# Side-chain changes in a minibinder for a PadR-domain protein

The target is a transcription regulator PadR N-terminal domain-containing protein from a Thermoproteota archaeon.

Target sequence: MAPGRGPEMGRRWRWGARGAGLYGLYPTLVLLMISKGHTHGYEIKRRIEELTGSPLPEGLIYVTLRRLEASGLVVSTPVPGDPRGKRVYQLTPAGWQVLSARLAELRAMKGFIDAVLRFYEGGP

Starting binder sequence: SIDFSNLSPDEIDEAIREAAKEDIKRLNEVISELRDNGDSLSRREIALLYLELIELYLILQGLQDTGKIPASSGIVDYAYDALVELFNRFIAQ

A model of the two together, with the target as the first chain:
């Protein structure tokens, strides 16, 4: 039983109040950018910002990359001789598998959204 | 929207976890609704529940992929199963 038995039925979708979902997608976007050849943290961050149209906190990319590495989804190597300790990131086999699964899940969600929109637009 | 622009990485993690806390409670409510009243839900109600749970699922799978939720907890699978059930009910109508 949805709480929407009254005039304010159900939980309304509010993108602004619930924007945390975009940040939940962020690890998948990081894996995606690495799969496309964007191997440095700053470059990955900029490409995600371009894709999403939303600025991202500076440190979020580096924490995310560290956690993905600890989870075995990416590996990094230092750039030889780089004075700033710049690192190059690559997907592991597990990282490729996770990326593939997450993209398939996103495609299924898009299919659902498309079905809803077509049903609504195809009214009488 | 959640504005993370002024938050440290640790503050971002806490904000994400807090946003997910009520959504996990809501997940249990949605699953109970599906079990108890699923056959009486309208297509519109199914679609709204699905859209509500997409955000929760994205949060949870992101937390799992970054090691903040163990895969053995089963909670990401639980949330995904709810999405699959809602989708199947939507297309069945």
């Amino acid at each position: 039983m949805a709480p929407g038995r009254g005039p304010e039925m159900g939980r309304r979708w509010r993108w602004g109040a619930r924007g945390a979902g975009l940040y939940g997608l962020y690890p998948t976007l990081v894996l995606l950018m690495i799969s496309k050849g964007h191997t440095h943290g700053y470059e990955i961050k900029r490409r995600i910002e371009e894709l999403t149209g939303s600025p991202l906190p500076e440190g979020l990319i580096y924490v995310t990359l560290r956690r993905l590495e600890a989870s075995g989804l990416v590996v990094s190597t230092p750039v030889p001789g780089d004075p700033r300790g710049k690192r190059v990131y690559q997907l592991t086999p597990a990282g490729w598998q996770v990326l593939s699964a997450r993209l398939a899940e996103l495609r299924a969600m898009k299919g659902f959204i498309d079905a809803v929109l077509r049903f609504y637009e195809g009214g009488p | 929207s959640i504005d993370f622009s002024n938050l440290s990485p640790d503050e971002i993690d806490e904000a994400i976890r807090e946003a997910a806390k009520e959504d996990i409670k809501r997940l249990n409510e949605v699953i109970s609704e599906l079990r108890d009243n699923g056959d009486s839900l309208s297509r519109r109600e199914i679609a709204l529940l699905y859209l509500e749970l997409i955000e929760l699922y994205l949060i949870l799978q992101g937390l799992q992929d970054t090691g903040k939720i163990p895969a053995s907890s089963g909670i990401v699978d639980y949330a995904y199963d709810a999405l699959v059930e809602l989708f199947n009910r939507f297309i069945a109508q």

Nothing here was measured: all structures and effects on binding come from a prediction model.

## The binder's helices and N-terminal loop

The first variant changes binder Ile59 to Ser in helix 2 and Tyr80 to Ala in helix 3. These residues rest against target Ala20 and Glu105, respectively. According to the prediction, the pair makes the binder far better at holding the target, and it becomes the running best. Ser59 lightly brushes target Ala20, Tyr23 and Gly24, while Ala80 has no stable contact. The binder shifts, and its Asp10 gains a salt bridge with target Arg66. Smaller side chains may allow a better fit, though neither change can be credited alone.

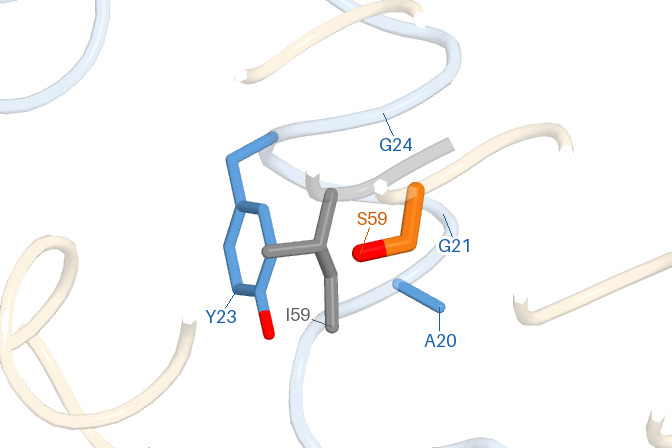
Ile59 to Ser, with the old side chain in gray, the new one in orange, and target Ala20, Gly21, Tyr23 and Gly24 in blue. Dashes in these pictures mark polar contacts in a single prediction; the text follows the consensus of the predictions, so the two can differ.

The next variant combines Ser1 to Trp, at the N-terminus beside target Ala17, with Leu58 to Lys in helix 2. Leu58 grazes target Gly24, Leu25, Leu106 and Met109. Predicted affinity falls sharply relative to the running best. The model cannot place this binder reliably, so its contacts are unknown. A charge in the nonpolar surroundings of position 58 is a plausible cost, as is the bulk of tryptophan.

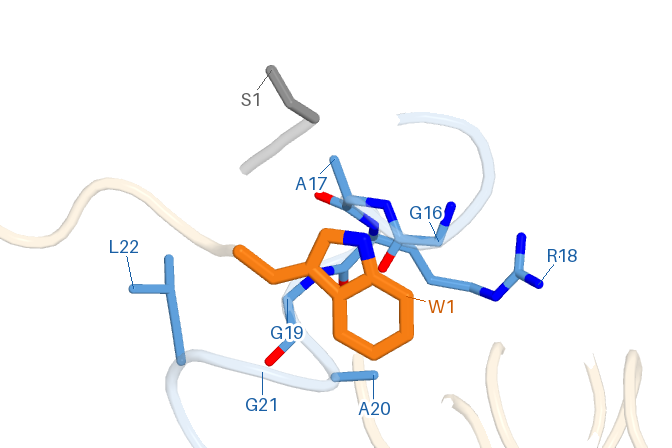
Ser1 to Trp, overlaid on the earlier pose, near target Gly16 through Leu22.

Phe4 to Asn, in the binder's N-terminal loop, is paired with Glu52 to Asp in helix 2. Phe4 lies against target Pro57 and Leu60, and Glu52 forms a salt bridge with target Arg18. With these changes, the binder is expected to bind much worse. The pose moves, Asn4 only skims Pro57, and Asp52 has no steady partner. Asparagine probably covers the hydrophobic patch poorly, and the shorter acid may not reach Arg18.

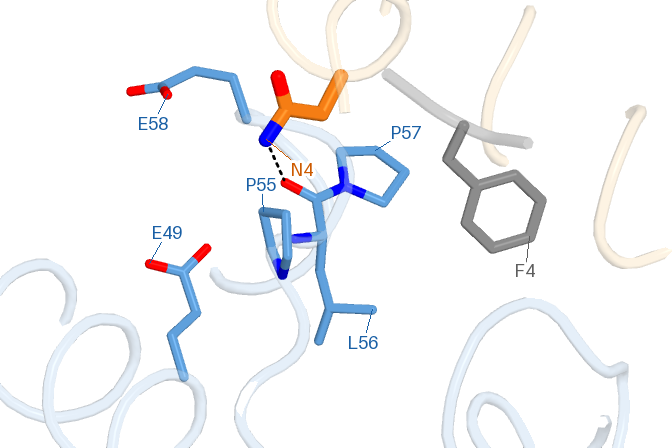
Phe4 to Asn, with the old binder overlaid on the new pose, near target Pro55, Leu56 and Pro57.

Ser1 to Ile accompanies Lys68 to Met, in the loop after binder helix 2. Ser1 touches target Ala17, while Lys68 sits near the like charge of target Arg67. The prediction leaves the binder about as good at holding the target, and the running best stands. Ile1 meets target Arg14, and Met68 lies against Arg67. Any relief from repulsion may be offset elsewhere, since binder Asp13 and Glu55 lose contact with target Val63 and Ala20, respectively.

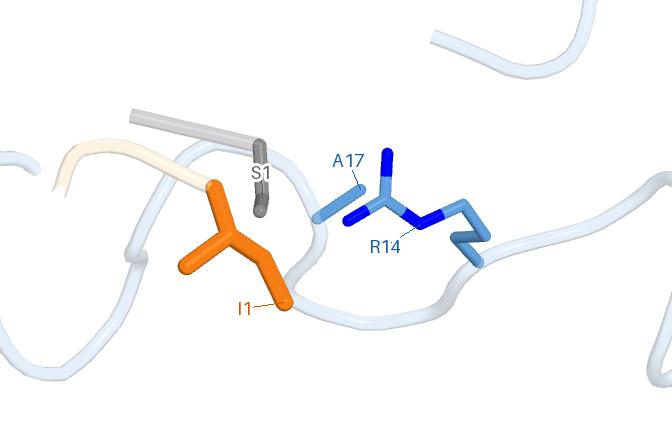
Ser1 to Ile, with target Arg14 and Ala17.

Another variant takes binder Ser5 to Val and Tyr57 to Phe. Ser5, in the N-terminal loop, brushes target Pro57, and Tyr57, in helix 2, leans on target Met109. Computed affinity drops far below that of the running best. No dependable bound arrangement emerges. Both changes remove a hydroxyl group, but the earlier contacts do not explain so large an effect.

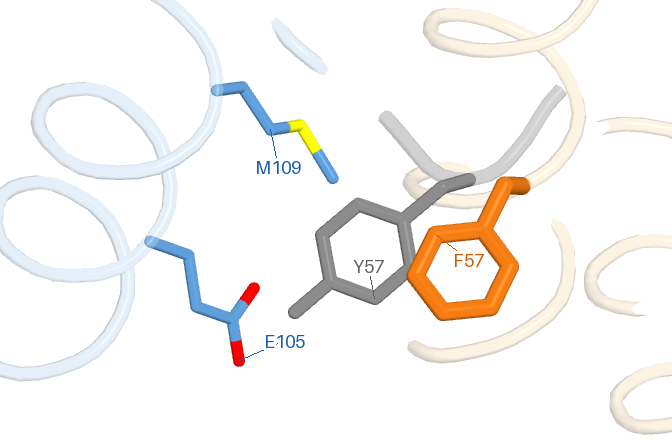
Tyr57 to Phe, with target Glu105 and Met109.

## Contacts along binder helices 1 and 2

Ser1 to Arg is combined with Arg43 to Ile, near the start of binder helix 2. Ser1 adjoins target Ala17, while Arg43 rests on target Phe119 and hydrogen-bonds to its backbone. If both changes are made, the binder is predicted to bind worse. Arg1 makes a backbone-to-backbone hydrogen bond with Ala17, and Ile43 touches target Phe119, Tyr120 and Gly123. Isoleucine's side chain cannot donate a hydrogen bond, and the added nonpolar contact may not make up for that.

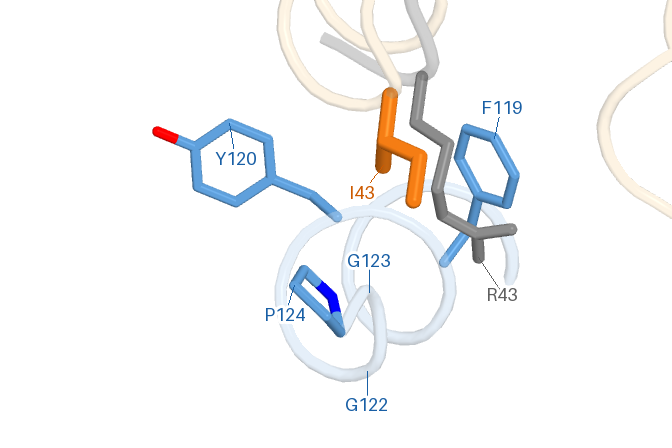
Arg43 to Ile, with target Phe119, Tyr120 and Gly123.

The following variant changes Ile12 to Tyr in binder helix 1 and Gln61 to Glu in helix 2. Ile12 nestles against target Gly59, Leu60 and Val63, and Gln61 lies along target Arg102, hydrogen-bonded to it. In the model, the pair makes the binder far worse at holding the target. Glu61 forms a salt bridge with Arg102 but also approaches the negative charge of target Glu105. Tyr12 meets target Tyr23, Pro57 and Leu60 in a shifted pose. The larger ring, the repulsion or both may be responsible.

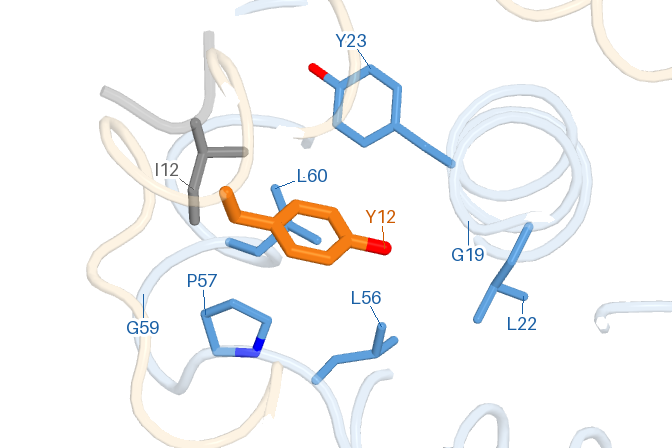
Ile12 to Tyr, with target Tyr23, Pro57, Gly59 and Leu60.

Asp10 to Ser, in binder helix 1, comes with Leu56 to Lys in helix 2. Asp10 is salt-bridged to target Arg66, and Leu56 just reaches target Arg18. For this variant, predicted affinity falls steeply. Neither new residue keeps a stable contact, and binder Arg43 loses its hydrogen bond to target Phe119. The missing salt bridge is one likely cost, and lysine may be a poor neighbor for Arg18.

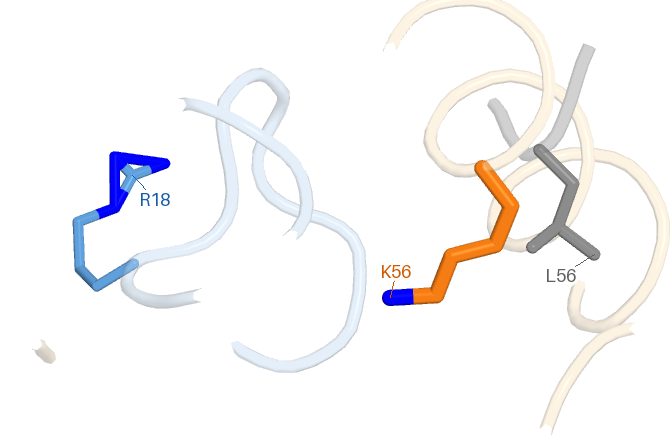
Leu56 to Lys, with target Arg18.

Two conservative changes follow, Asp23 to Glu in binder helix 1 and Arg43 to Lys. Asp23 hydrogen-bonds to target Tyr23, and Arg43 to the backbone of target Phe119. The altered binder is expected to bind worse. Glu23 only grazes target Arg18, and Lys43 touches Phe119 without the hydrogen bond. Nearby binder Ile46, Ala47 and Leu51 also lose contacts on the target's C-terminal helix. Keeping the charges therefore seems insufficient when the hydrogen bonds are lost.

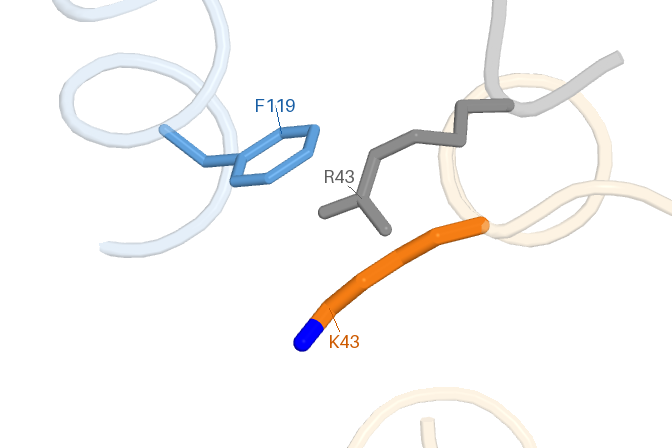
Arg43 to Lys, with the old binder overlaid on the new pose, beside target Phe119.

Within binder helix 1, Asp10 to Gln is paired with Arg17 to Glu. Asp10 pairs with target Arg66, whereas Arg17 sits close to the like-charged target Arg67. According to the prediction, these changes weaken the binder's hold. Gln10 has no lasting contact, and Glu17 makes only a glancing one with Arg67. The charge reversal yields no salt bridge to replace the lost one. Together with the serine variant, this suggests that an acid is useful at position 10.

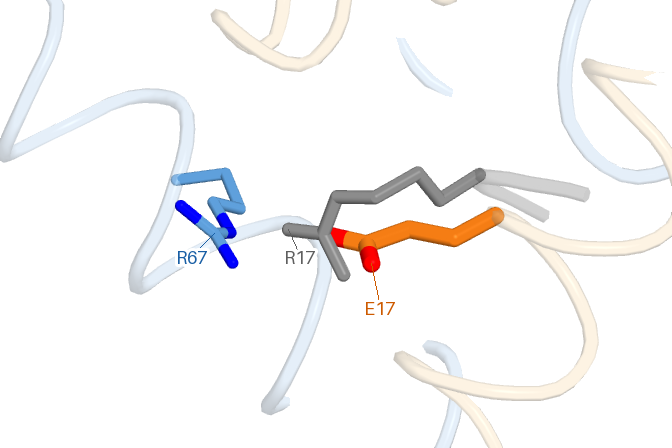
Arg17 to Glu, with target Arg67.

## Binder helix 2 and its surroundings

In the middle of binder helix 2, the changes are Tyr50 to Ile and Glu55 to Pro. Tyr50 rests on target Val116, and Glu55 on target Ala20. Modelled affinity falls far below that of the running best. Ile50 keeps the Val116 contact, and Pro55 meets target Trp13 and Trp15, while binder Ile16, Ala19 and Asp23 lose contact with target Tyr23. Proline lacks the backbone NH that a helix needs, so local strain is a plausible cause.

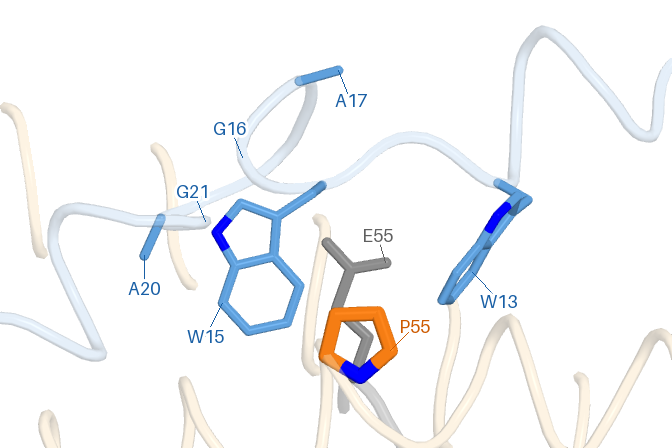
Glu55 to Pro, with target Trp13, Trp15 and Ala20.

The same helix next receives Leu51 to Phe and Leu58 to Ile. Leu51 fits against target Ile113 and Val116, and Leu58 lightly touches target Gly24, Leu25, Leu106 and Met109. With this pair, the binder is predicted to bind much worse. The model finds no trustworthy placement. Both positions stay hydrophobic, so shape may matter: phenylalanine is bulkier than leucine, and isoleucine branches closer to the backbone.

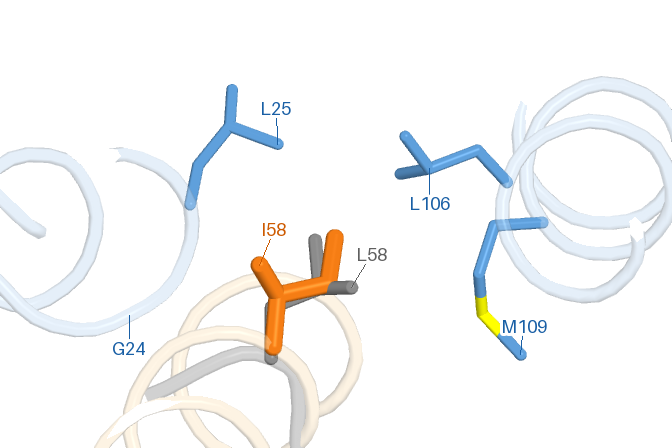
Leu58 to Ile, overlaid on the earlier pose, with target Gly24, Leu25, Leu106 and Met109.

Toward the far end of binder helix 2, Gln61 to Arg is combined with Lys68 to Phe in the adjoining loop. Gln61 hydrogen-bonds to target Arg102, and Lys68 is near the positive target Arg67. The prediction has the binder holding the target better, and this variant becomes the running best. Arg61 forms a salt bridge with target Glu105 while lying against Arg102 despite their like charges. Phe68 contacts target Tyr23 and Arg67, and binder Tyr57 gains a hydrogen bond to Glu105. Pairing with Glu105 may help, as may a ring that covers more surface than the methionine tried earlier, but their effects are not separated.

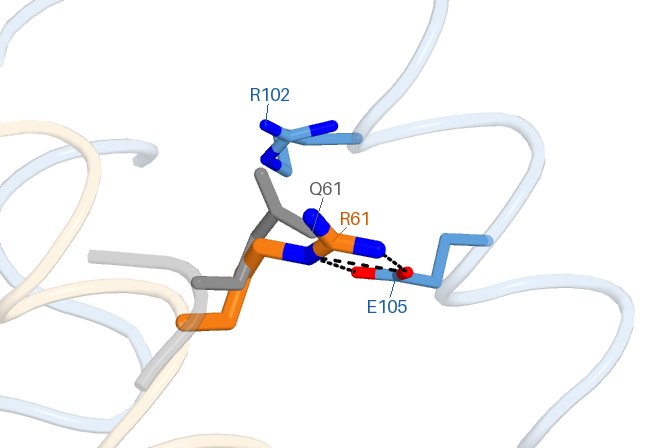
Gln61 to Arg, with target Arg102 and Glu105.

On this new background, Arg43 to Lys is paired with Asp65 to Trp at the other end of binder helix 2. Arg43 hydrogen-bonds to the backbone of target Phe119. Asp65 has a salt bridge with target Arg102 and a backbone hydrogen bond to target Ser71. Predicted affinity falls relative to the running best. Lys43 again lacks the hydrogen bond, while Trp65 spreads across target Pro27, Thr28, Leu31, Leu68, Leu73, Val98 and Arg102. This broad contact apparently fails to offset the polar bonds lost at the two positions.

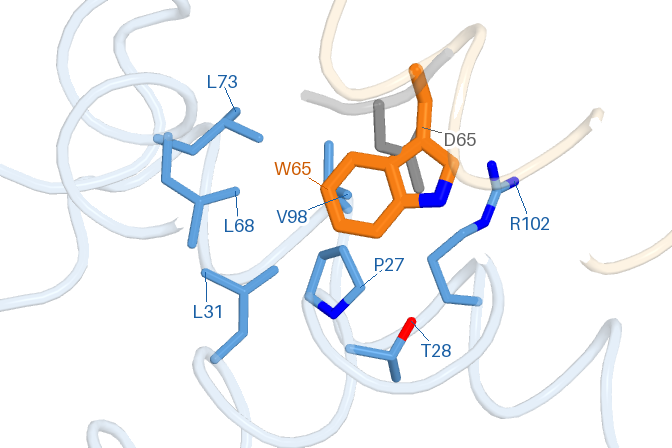
Asp65 to Trp, with target Pro27, Leu31, Leu68, Leu73, Val98 and Arg102.

Leu41 to Met, in the loop before binder helix 2, accompanies Tyr57 to Val. Leu41 has no regular target contact, while Tyr57 touches target Met109 and hydrogen-bonds to target Glu105. The resulting binder is expected to bind about equally well, and the running best is retained. Met41 stays clear of the target, and Val57 keeps only the Met109 contact. The tyrosine hydroxyl thus seems dispensable here, which cautions against blaming its loss for the earlier phenylalanine result.

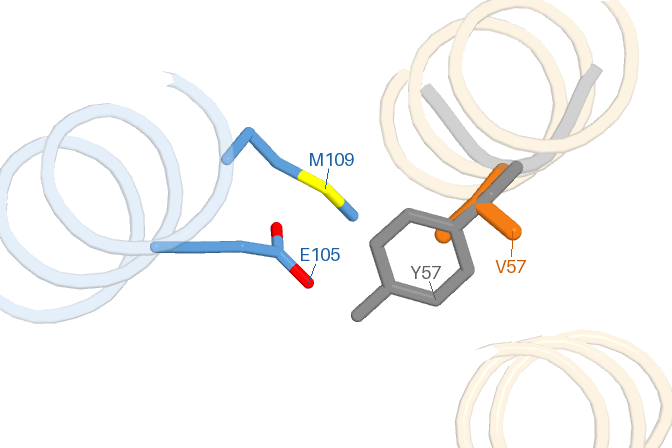
Tyr57 to Val, with target Glu105 and Met109.

Binder Asp23 to His is combined with Arg43 to Gln. In the running best, Asp23 forms a salt bridge with target Arg14, and Arg43 hydrogen-bonds to the backbone of target Phe119. According to the prediction, the binder is essentially no better or worse at holding the target, so neither change is kept. His23 contacts target Arg18 and Tyr23 and hydrogen-bonds to the Arg18 backbone. Gln43 preserves the bond to Phe119 that isoleucine and lysine lose, suggesting that this bond matters more than positive charge.

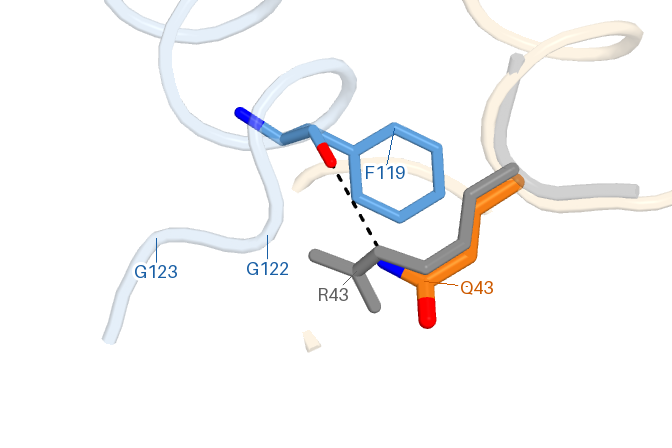
Arg43 to Gln, with target Phe119, Gly122 and Gly123.

## What the predictions favor

The best design overall carries Ile59 to Ser, Gln61 to Arg, Lys68 to Phe and Tyr80 to Ala. Its interface is modelled with confidence, and it is predicted to bind far better than the starting binder.

Final binder sequence: SIDFSNLSPDEIDEAIREAAKEDIKRLNEVISELRDNGDSLSRREIALLYLELIELYLSLRGLQDTGFIPASSGIVDYAADALVELFNRFIAQ

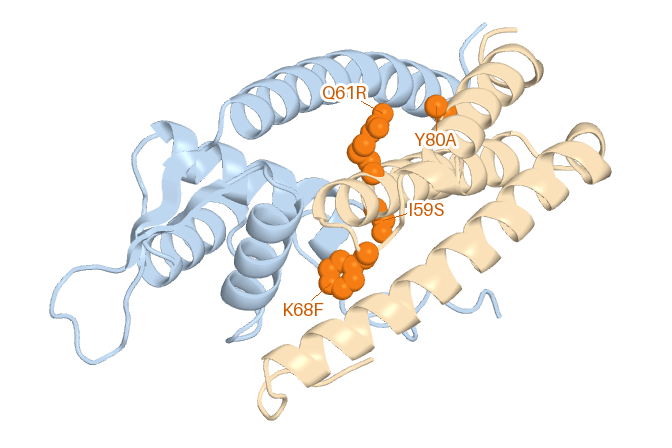
The final complex, with the target in pale blue, the binder in pale orange, and side chains that differ from the start as orange spheres.

Because every variant carries paired changes, preferences at single positions remain inferences. The predictions favor hydrophobic side chains of the original shape at binder Phe4 and Ile12, facing the target's Pro57 to Val63 stretch, and at Leu51 and Leu58, facing target Val116 and Gly24. Small residues at binder positions 59 and 80 are favored together, as are arginine at 61, near target Glu105, and phenylalanine at 68, against target Tyr23 and Arg67.

Among polar contacts, they favor acids at binder positions 10 and 65, paired with target Arg66 and Arg102. Position 43 appears to need a donor that reaches the target's Phe119 backbone, such as arginine or glutamine. Histidine at 23 and valine at 57 appear tolerated. The predictions argue against proline within helix 2, lysine at 56 or 58, an acid at 61, larger rings at 12 or 51, and trading established hydrogen bonds or salt bridges for nonpolar contact alone.